User: The target is a DUF2384 domain-containing protein from Pseudomonadota.

Target sequence: MGIEQMGPLEEKAARLIKTGDWADIYPGLTLLDIKDAAILLCLPQTVILQWIGEGKLLALRNSAHQFRIPVDTLMDRRAAIPGMAHVINEICKGYHNLAWLFLIQPVPDEDGLRHVIDLLKEGDMDRLDQAALIWHERLETGPLS

Starting minibinder sequence: SHSERVQELQFYINYLLLAGEEEHVPIIAKALALLQEYERTGSPEADREAARAIDEAIAAVLQ

Predicted complex (target, then binder):
Amino acid sequence: MGIEQMGPLEEKAARLIKTGDWADIYPGLTLLDIKDAAILLCLPQTVILQWIGEGKLLALRNSAHQFRIPVDTLMDRRAAIPGMAHVINEICKGYHNLAWLFLIQPVPDEDGLRHVIDLLKEGDMDRLDQAALIWHERLETGPLS
Amino acid sequence: SHSERVQELQFYINYLLLAGEEEHVPIIAKALALLQEYERTGSPEADREAARAIDEAIAAVLQ
């Protein structure tokens, strides 16, 4: 095995995975660190971390274990969304980053006007679970044409 | 269309970038390079190569 000089694409992928510069991938994304989320939700930082660990609050994580909370995953920008733990823990098996990717998908069989997170915010758990079935099939099938 | 297929393959690249760890960087970078080649050429061979590399990367990340 020769020494691995990182090419430009390896460096880009490593930077994204390591730092979590998700705003470079998803323009318009507003992210809160733990301190700012605690201020916004009027909760101690320890409670924010506890809710993240329980799946009640979605936090994107980079490989350096830094958490960033997308503002759009908060109800009225002030509260956790009821049912988030079902999405994170049951649909996405504890993987917060995948839960976010799932929630930003367009609702199946609509014209792209709503996203899965809108179903969660509305409490439409039946359609959320339908979207979850399509999500799992898509991942299981992979990029077949 | 070619554009829709690129977007579909990009979805899986985004999945890999969100779910992957540093040990997966080389396999994800390979998949990304092959997607870029498909985006440039539009050829069925480049599509298959990108799709196969993405599948291999997904399998590695899920282990």

All structures and binding outcomes here are computer predictions, not measurements.

Binder R5 hydrogen-bonds to the backbone of target P143, and binder A33 grazes target L9. What is the effect of R5H/A33I on binding?

Expert: Negative, as predicted, so the starting design remains the parent sequence. I33 rests against target L9, but H5 makes no lasting contact. The lost hydrogen bond may outweigh the added packing.

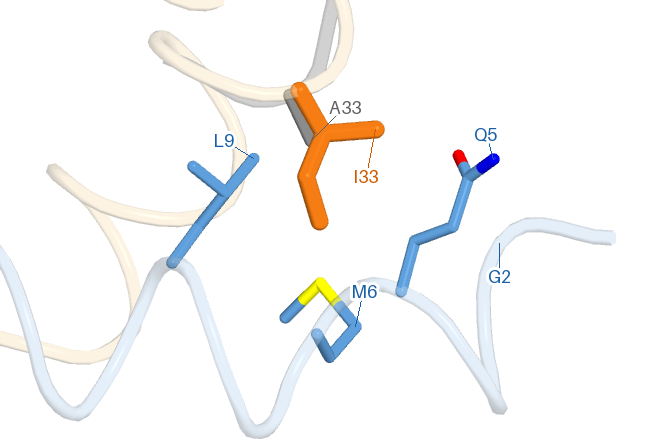
A33I beside target M6 and L9, with the old side chain gray, the new one orange and target residues blue. Each close-up shows one of several predicted models, with close polar atoms joined by dashes; some don't hold up in repeat predictions, and the text doesn't count them.

User: Binder Y12 hydrogen-bonds to the target backbone at R138 and G142, while A19 brushes target L98, A29 meets target E10 and D55 meets target P143. Is Y12F/A19M/A29G/D55E likely to reinforce the interaction?

Expert: Yes, it is likely reinforced, and this variant becomes the parent sequence. F12 gives up the hydrogen bonds but lies against target R138, L139, G142 and P143. M19 reaches target Y95 and L98, E55 adds target L144, and G29 only skims target E10. Broader nonpolar contact may explain the gain, though no single mutation can be credited.

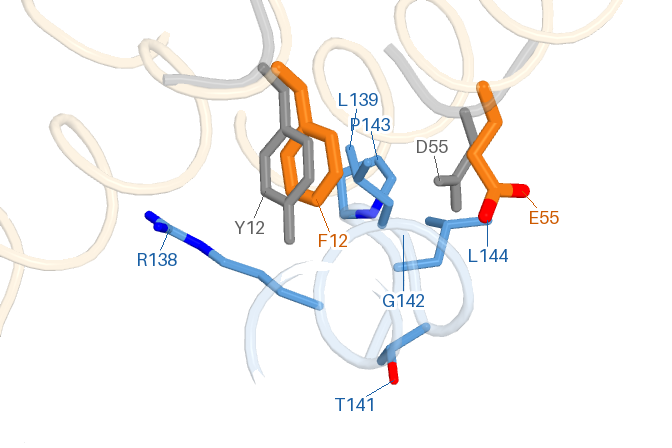
Y12F and D55E with target R138, L139, G142, P143 and L144.

User: Binder Q36 touches target L9, and E55 touches target P143 and L144. What would you expect Q36M/E55M to do to binding strength?

Expert: Probably weaken it. M36 keeps target L9, but M55 holds only target P143. Losing L144 or the negative charge could be the cost.

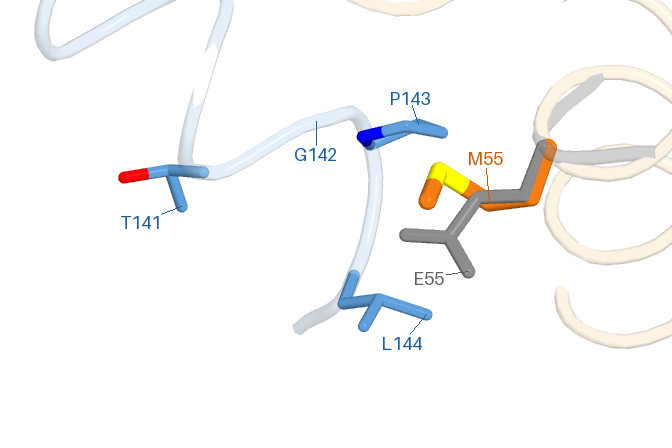
E55M near target P143 and L144.

User: Binder F11 nestles among target L101, Q105, W135, R138 and L139, and L32 meets target L9. Would F11P/L32M be preferred over the parent sequence?

Expert: No, the parent sequence is predicted to bind far better. The variant cannot be placed reliably on the target. Proline removes a well-surrounded ring and probably disrupts the binder's first helix.

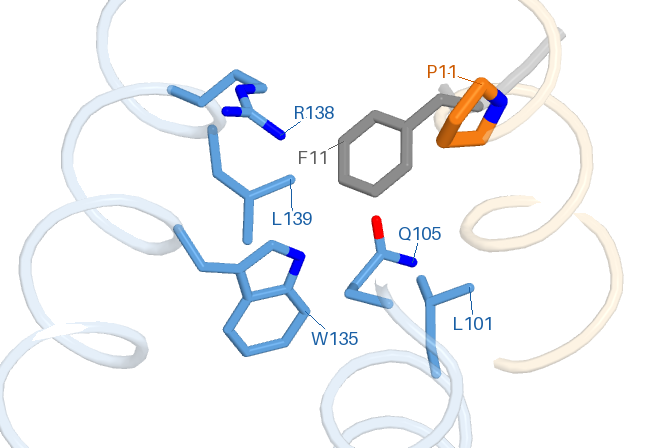
F11P among target L101, Q105, W135, R138 and L139.

User: Binder M19 lies against target Y95 and L98, and E55 against target P143 and L144. Should M19Y/E55D be considered a downgrade?

Expert: Yes, a large predicted downgrade, with no trustworthy binding arrangement. A rigid ring may not fit where flexible methionine does, and the shorter aspartate may fall short of target L144.

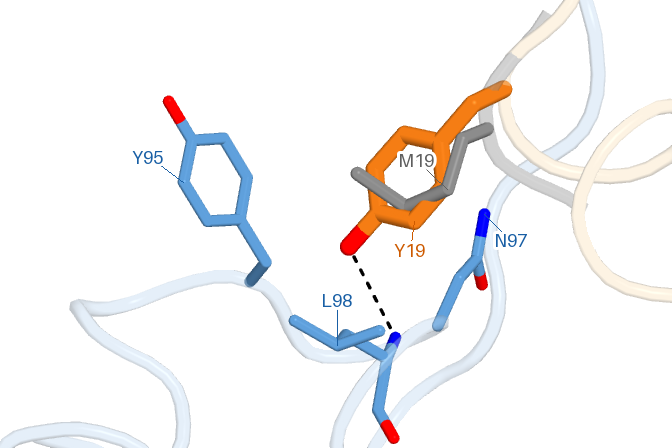
M19Y beside target Y95, N97 and L98.

User: Binder F11 sits by target W135, and L18 among target W22, N97, W100 and L101. I28 skims target A13 and I17, and L32 meets target L9. How does F11K/L18R/I28Q/L32I affect binding?

Expert: The predicted effect is strongly negative, and no credible complex emerges. Burying charges at binder positions 11 and 18, both in largely nonpolar surroundings, is a plausible cause.

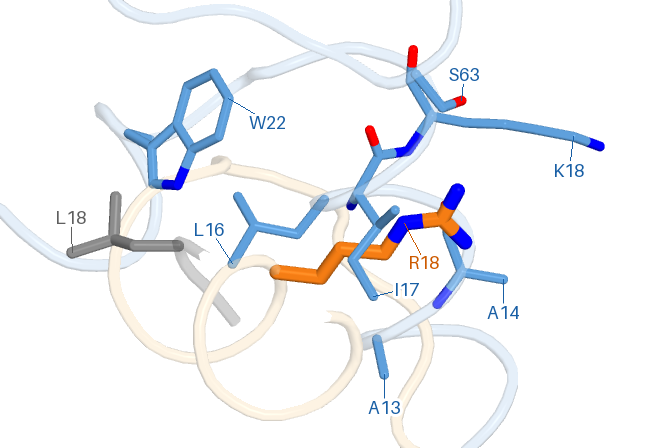
L18R near target I17, K18 and W22, with the variant overlaid on the parent's pose.

User: Binder E22 hydrogen-bonds to target S63, and I54 contacts target P143. G29 and R48 lightly touch target E10 and L144, respectively. Is E22N/G29K/R48M/I54M likely to reinforce the interaction?

Expert: No, it is likely undermined severely. The placement is too uncertain to read contacts from, though asparagine might miss target S63 and lysine might crowd the helix bearing target E10.

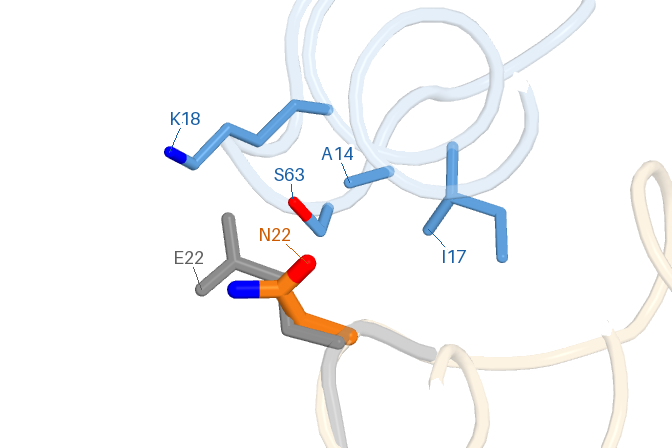
E22N near target K18 and S63, with the variant overlaid on the parent's pose.

User: Binder Y15 covers target L98, L101 and L139, and L17 meets target A13 and L16. What should Y15R/L17F do to binding strength?

Expert: Probably weaken it greatly, with no dependable bound structure. Arginine seems a poor partner for three leucines, and phenylalanine may be too bulky at binder position 17.

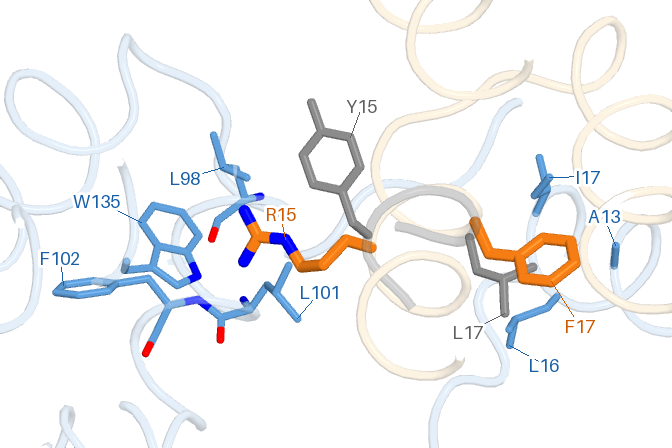
Y15R and L17F near target A13, L16, L98 and L101, overlaid on the parent's pose.

User: Binder R5 bonds to the backbone of target P143, and E55 touches target P143 and L144. Would R5H/E55L engage the target better than the parent sequence?

Expert: No, the parent sequence is expected to bind much better. H5 again has no stable partner, L55 keeps only target P143, and binder A51 loses target L144. The hold on the target's C-terminal loop appears to loosen.

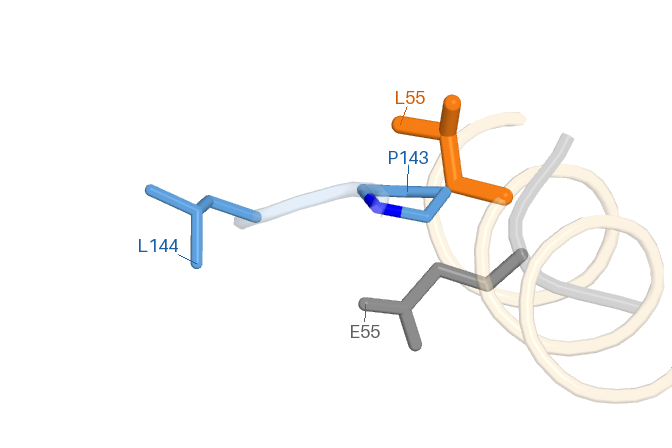
E55L by target P143 and L144, with the parent overlaid on the variant's pose.

User: Binder F11 occupies the pocket around target L101 and W135, and G20, in a loop, grazes target I17. Is F11Y/G20M a downgrade?

Expert: Yes, a steep one in the prediction, which leaves the binder's position unresolved. The pocket may not tolerate a hydroxyl, or the loop may need glycine's flexibility.

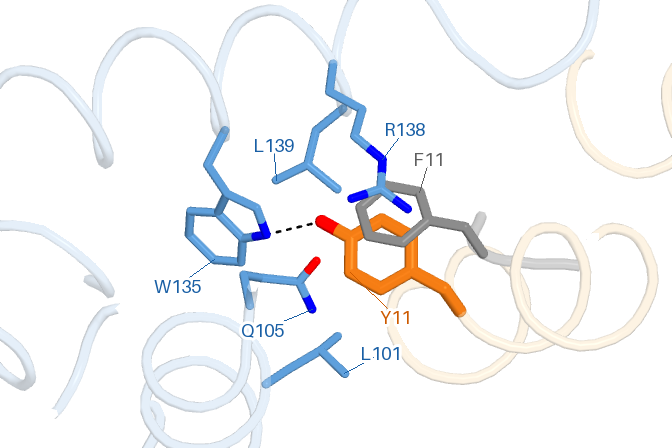
F11Y among target L101, Q105, W135, R138 and L139.

User: Binder L18 contacts target W22, W100 and L101 and makes a backbone hydrogen bond with target N97. E55 meets target P143 and L144. What is the effect of L18F/E55L?

Expert: Strongly negative, by prediction. F18 keeps the hydrogen bond and both tryptophans, gaining target Y26 and L60 while losing L101. L55 retains both partners. These contacts do not readily explain so large a drop.

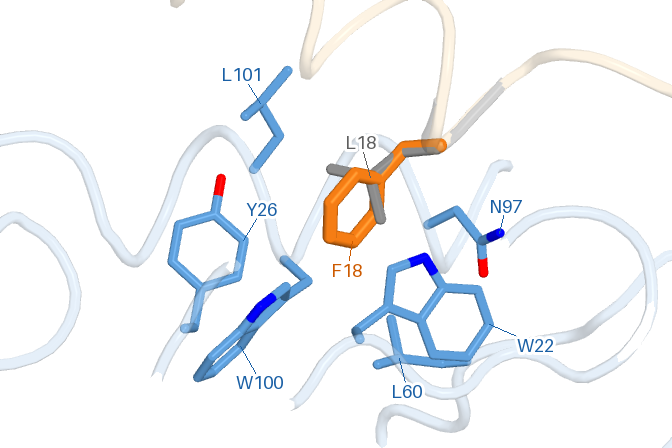
L18F among target W22, Y26, L60, N97, W100 and L101.

User: Binder I28 brushes target A13 and I17, and G29 brushes target E10. Is I28Y/G29Y likely to reinforce the interaction?

Expert: No, it is likely undermined badly, and no convincing complex forms. Two large rings may leave the binder's second helix no room to approach the target.

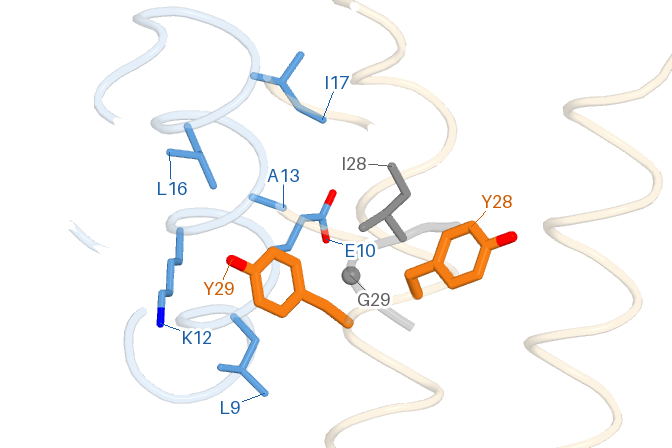
I28Y and G29Y near target E10, A13 and I17, overlaid on the parent's pose.

User: Binder F12 and E55 both contact target P143, E22 bonds to target S63, and G29 skims target E10. What would you expect from F12S/E22Q/G29Y/E55L?

Expert: Probably much weaker binding, with no reliable placement. Removing the ring at binder position 12 and adding bulk at 29 are both possible causes.

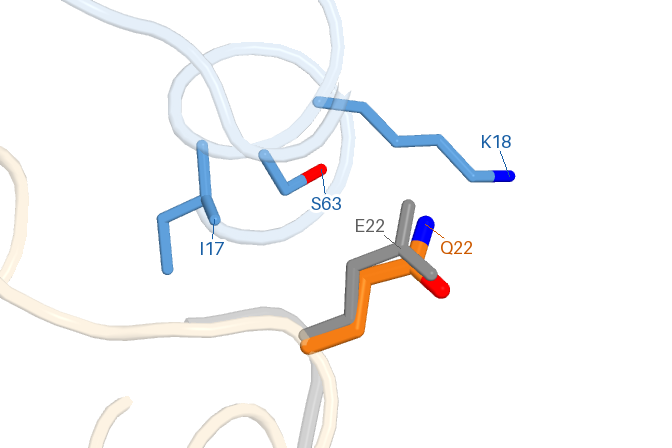
E22Q near target I17, K18 and S63, overlaid on the parent's pose.

User: Binder N14 lightly touches target I25, Y26 and L101, while I27 has no consistent target contact. Would N14D/I27L be preferred over the parent sequence?

Expert: Yes, it is predicted to bind better and becomes the parent sequence. D14 just grazes target Y26 and L101, and L27 has no regular target partner, so the contacts leave the gain unexplained.

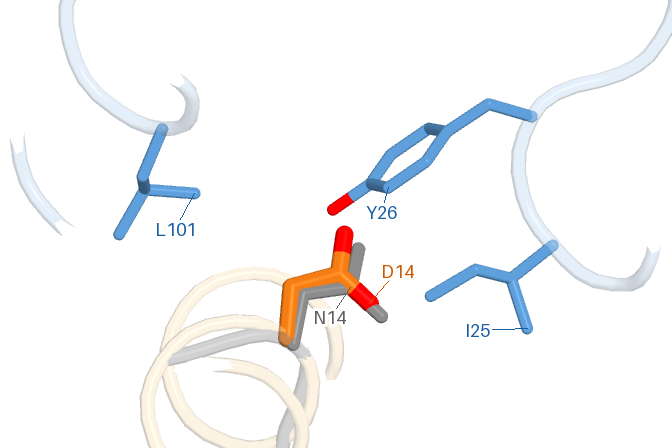
N14D beside target I25, Y26 and L101.

User: Binder F12 now meets target L139, G142 and P143, and M19 meets target Y95, N97 and L98. E55 touches target P143 and L144, while A59 has no lasting target contact. Is F12K/M19Y/E55D/A59E a downgrade?

Expert: Yes, a major predicted downgrade, with the binder docked differently. K12, D55 and E59 find no stable partners, and Y19 only brushes the target's own K12. Losing the nonpolar contacts of F12 and M19 may undo the original arrangement.

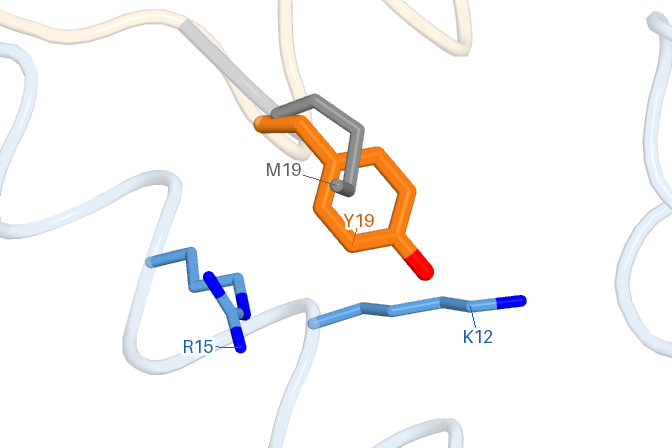
M19Y near target K12 and R15, with the parent overlaid on the variant's pose.

User: Binder L17 rests against target A13 and L16, and R48 grazes target L144. What is the effect of L17K/R48K?

Expert: The computed effect is strongly negative. Neither lysine keeps a target contact, and the binder shifts, separating E22 from target S63 and V25 from target E10. A charge facing that nonpolar patch is a likely contributor.

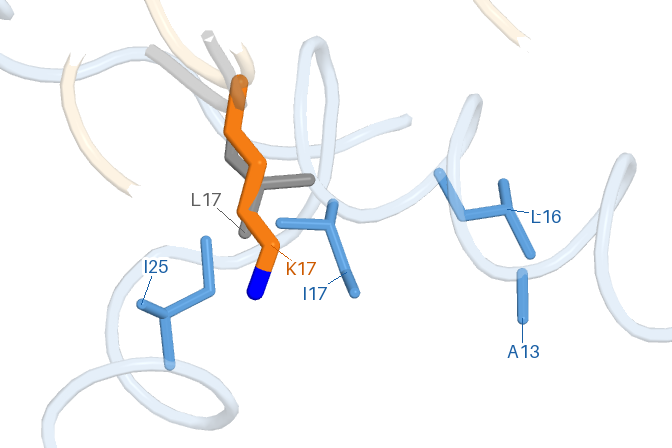
L17K beside target A13, L16, I17 and I25.

User: Binder L18 sits by target W22 and W100, and M19 by target Y95 and L98. Q36 contacts target L9, which A33 only skims. Is L18V/M19D/A33I/Q36F likely to reinforce the interaction?

Expert: No, it is likely undermined heavily, and the binding geometry is uncertain. Valine may underfill the tryptophan-lined pocket, while aspartate would replace nonpolar contact with a charge.

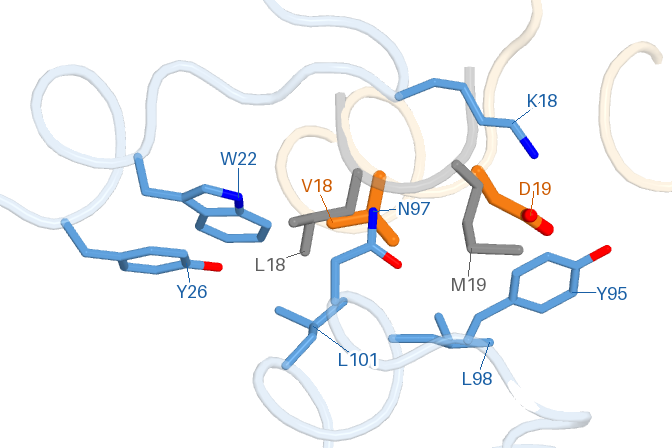
L18V and M19D near target W22, Y95, N97, L98 and L101.

User: Which design is best overall, and what does this target want from a binder?

Expert: The best carries Y12F/N14D/A19M/I27L/A29G/D55E. It is predicted to bind far better than the starting design, with a confidently modelled interface.

Final sequence: SHSERVQELQFFIDYLLLMGEEEHVPLIGKALALLQEYERTGSPEADREAARAIEEAIAAVLQ

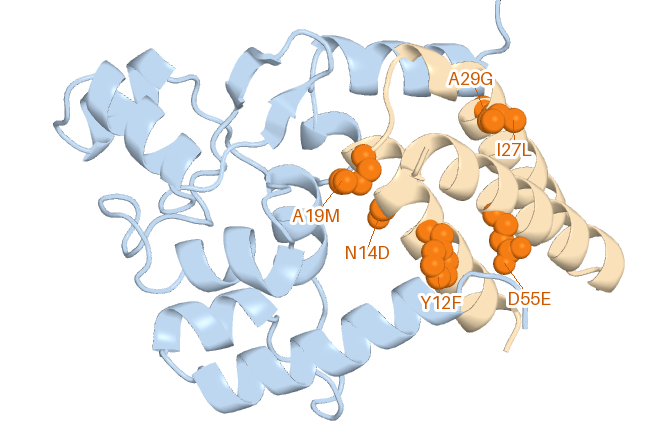
The final complex, with the target pale blue, the binder pale orange and side chains that differ from the start as orange spheres.

The predictions favor a largely nonpolar first helix on the binder. Aromatic F11, F12 and Y15 cover the surface around target L101, W135 and L139. Aliphatic L17 faces target A13 and L16, L18 sits by target W22 and W100, and flexible M19 reaches target Y95 and L98.

Around this core, they favor keeping polar links from binder R5 to the target P143 backbone, E8 to target R138 and E22 to target S63, although E8 is never varied. Binder V25, L32 and Q36 line the helix bearing target L9 and E10, while A51, I54 and E55 hold the loop around target P143.

Because the mutations all come in groups, preferences at single positions remain inferences. The predictions lean toward glutamate at binder position 55, and against proline or tyrosine at 11, resizing L18, tyrosine at 19, bulky side chains at 29, and charges at 11, 12, 15, 17, 18 or 19.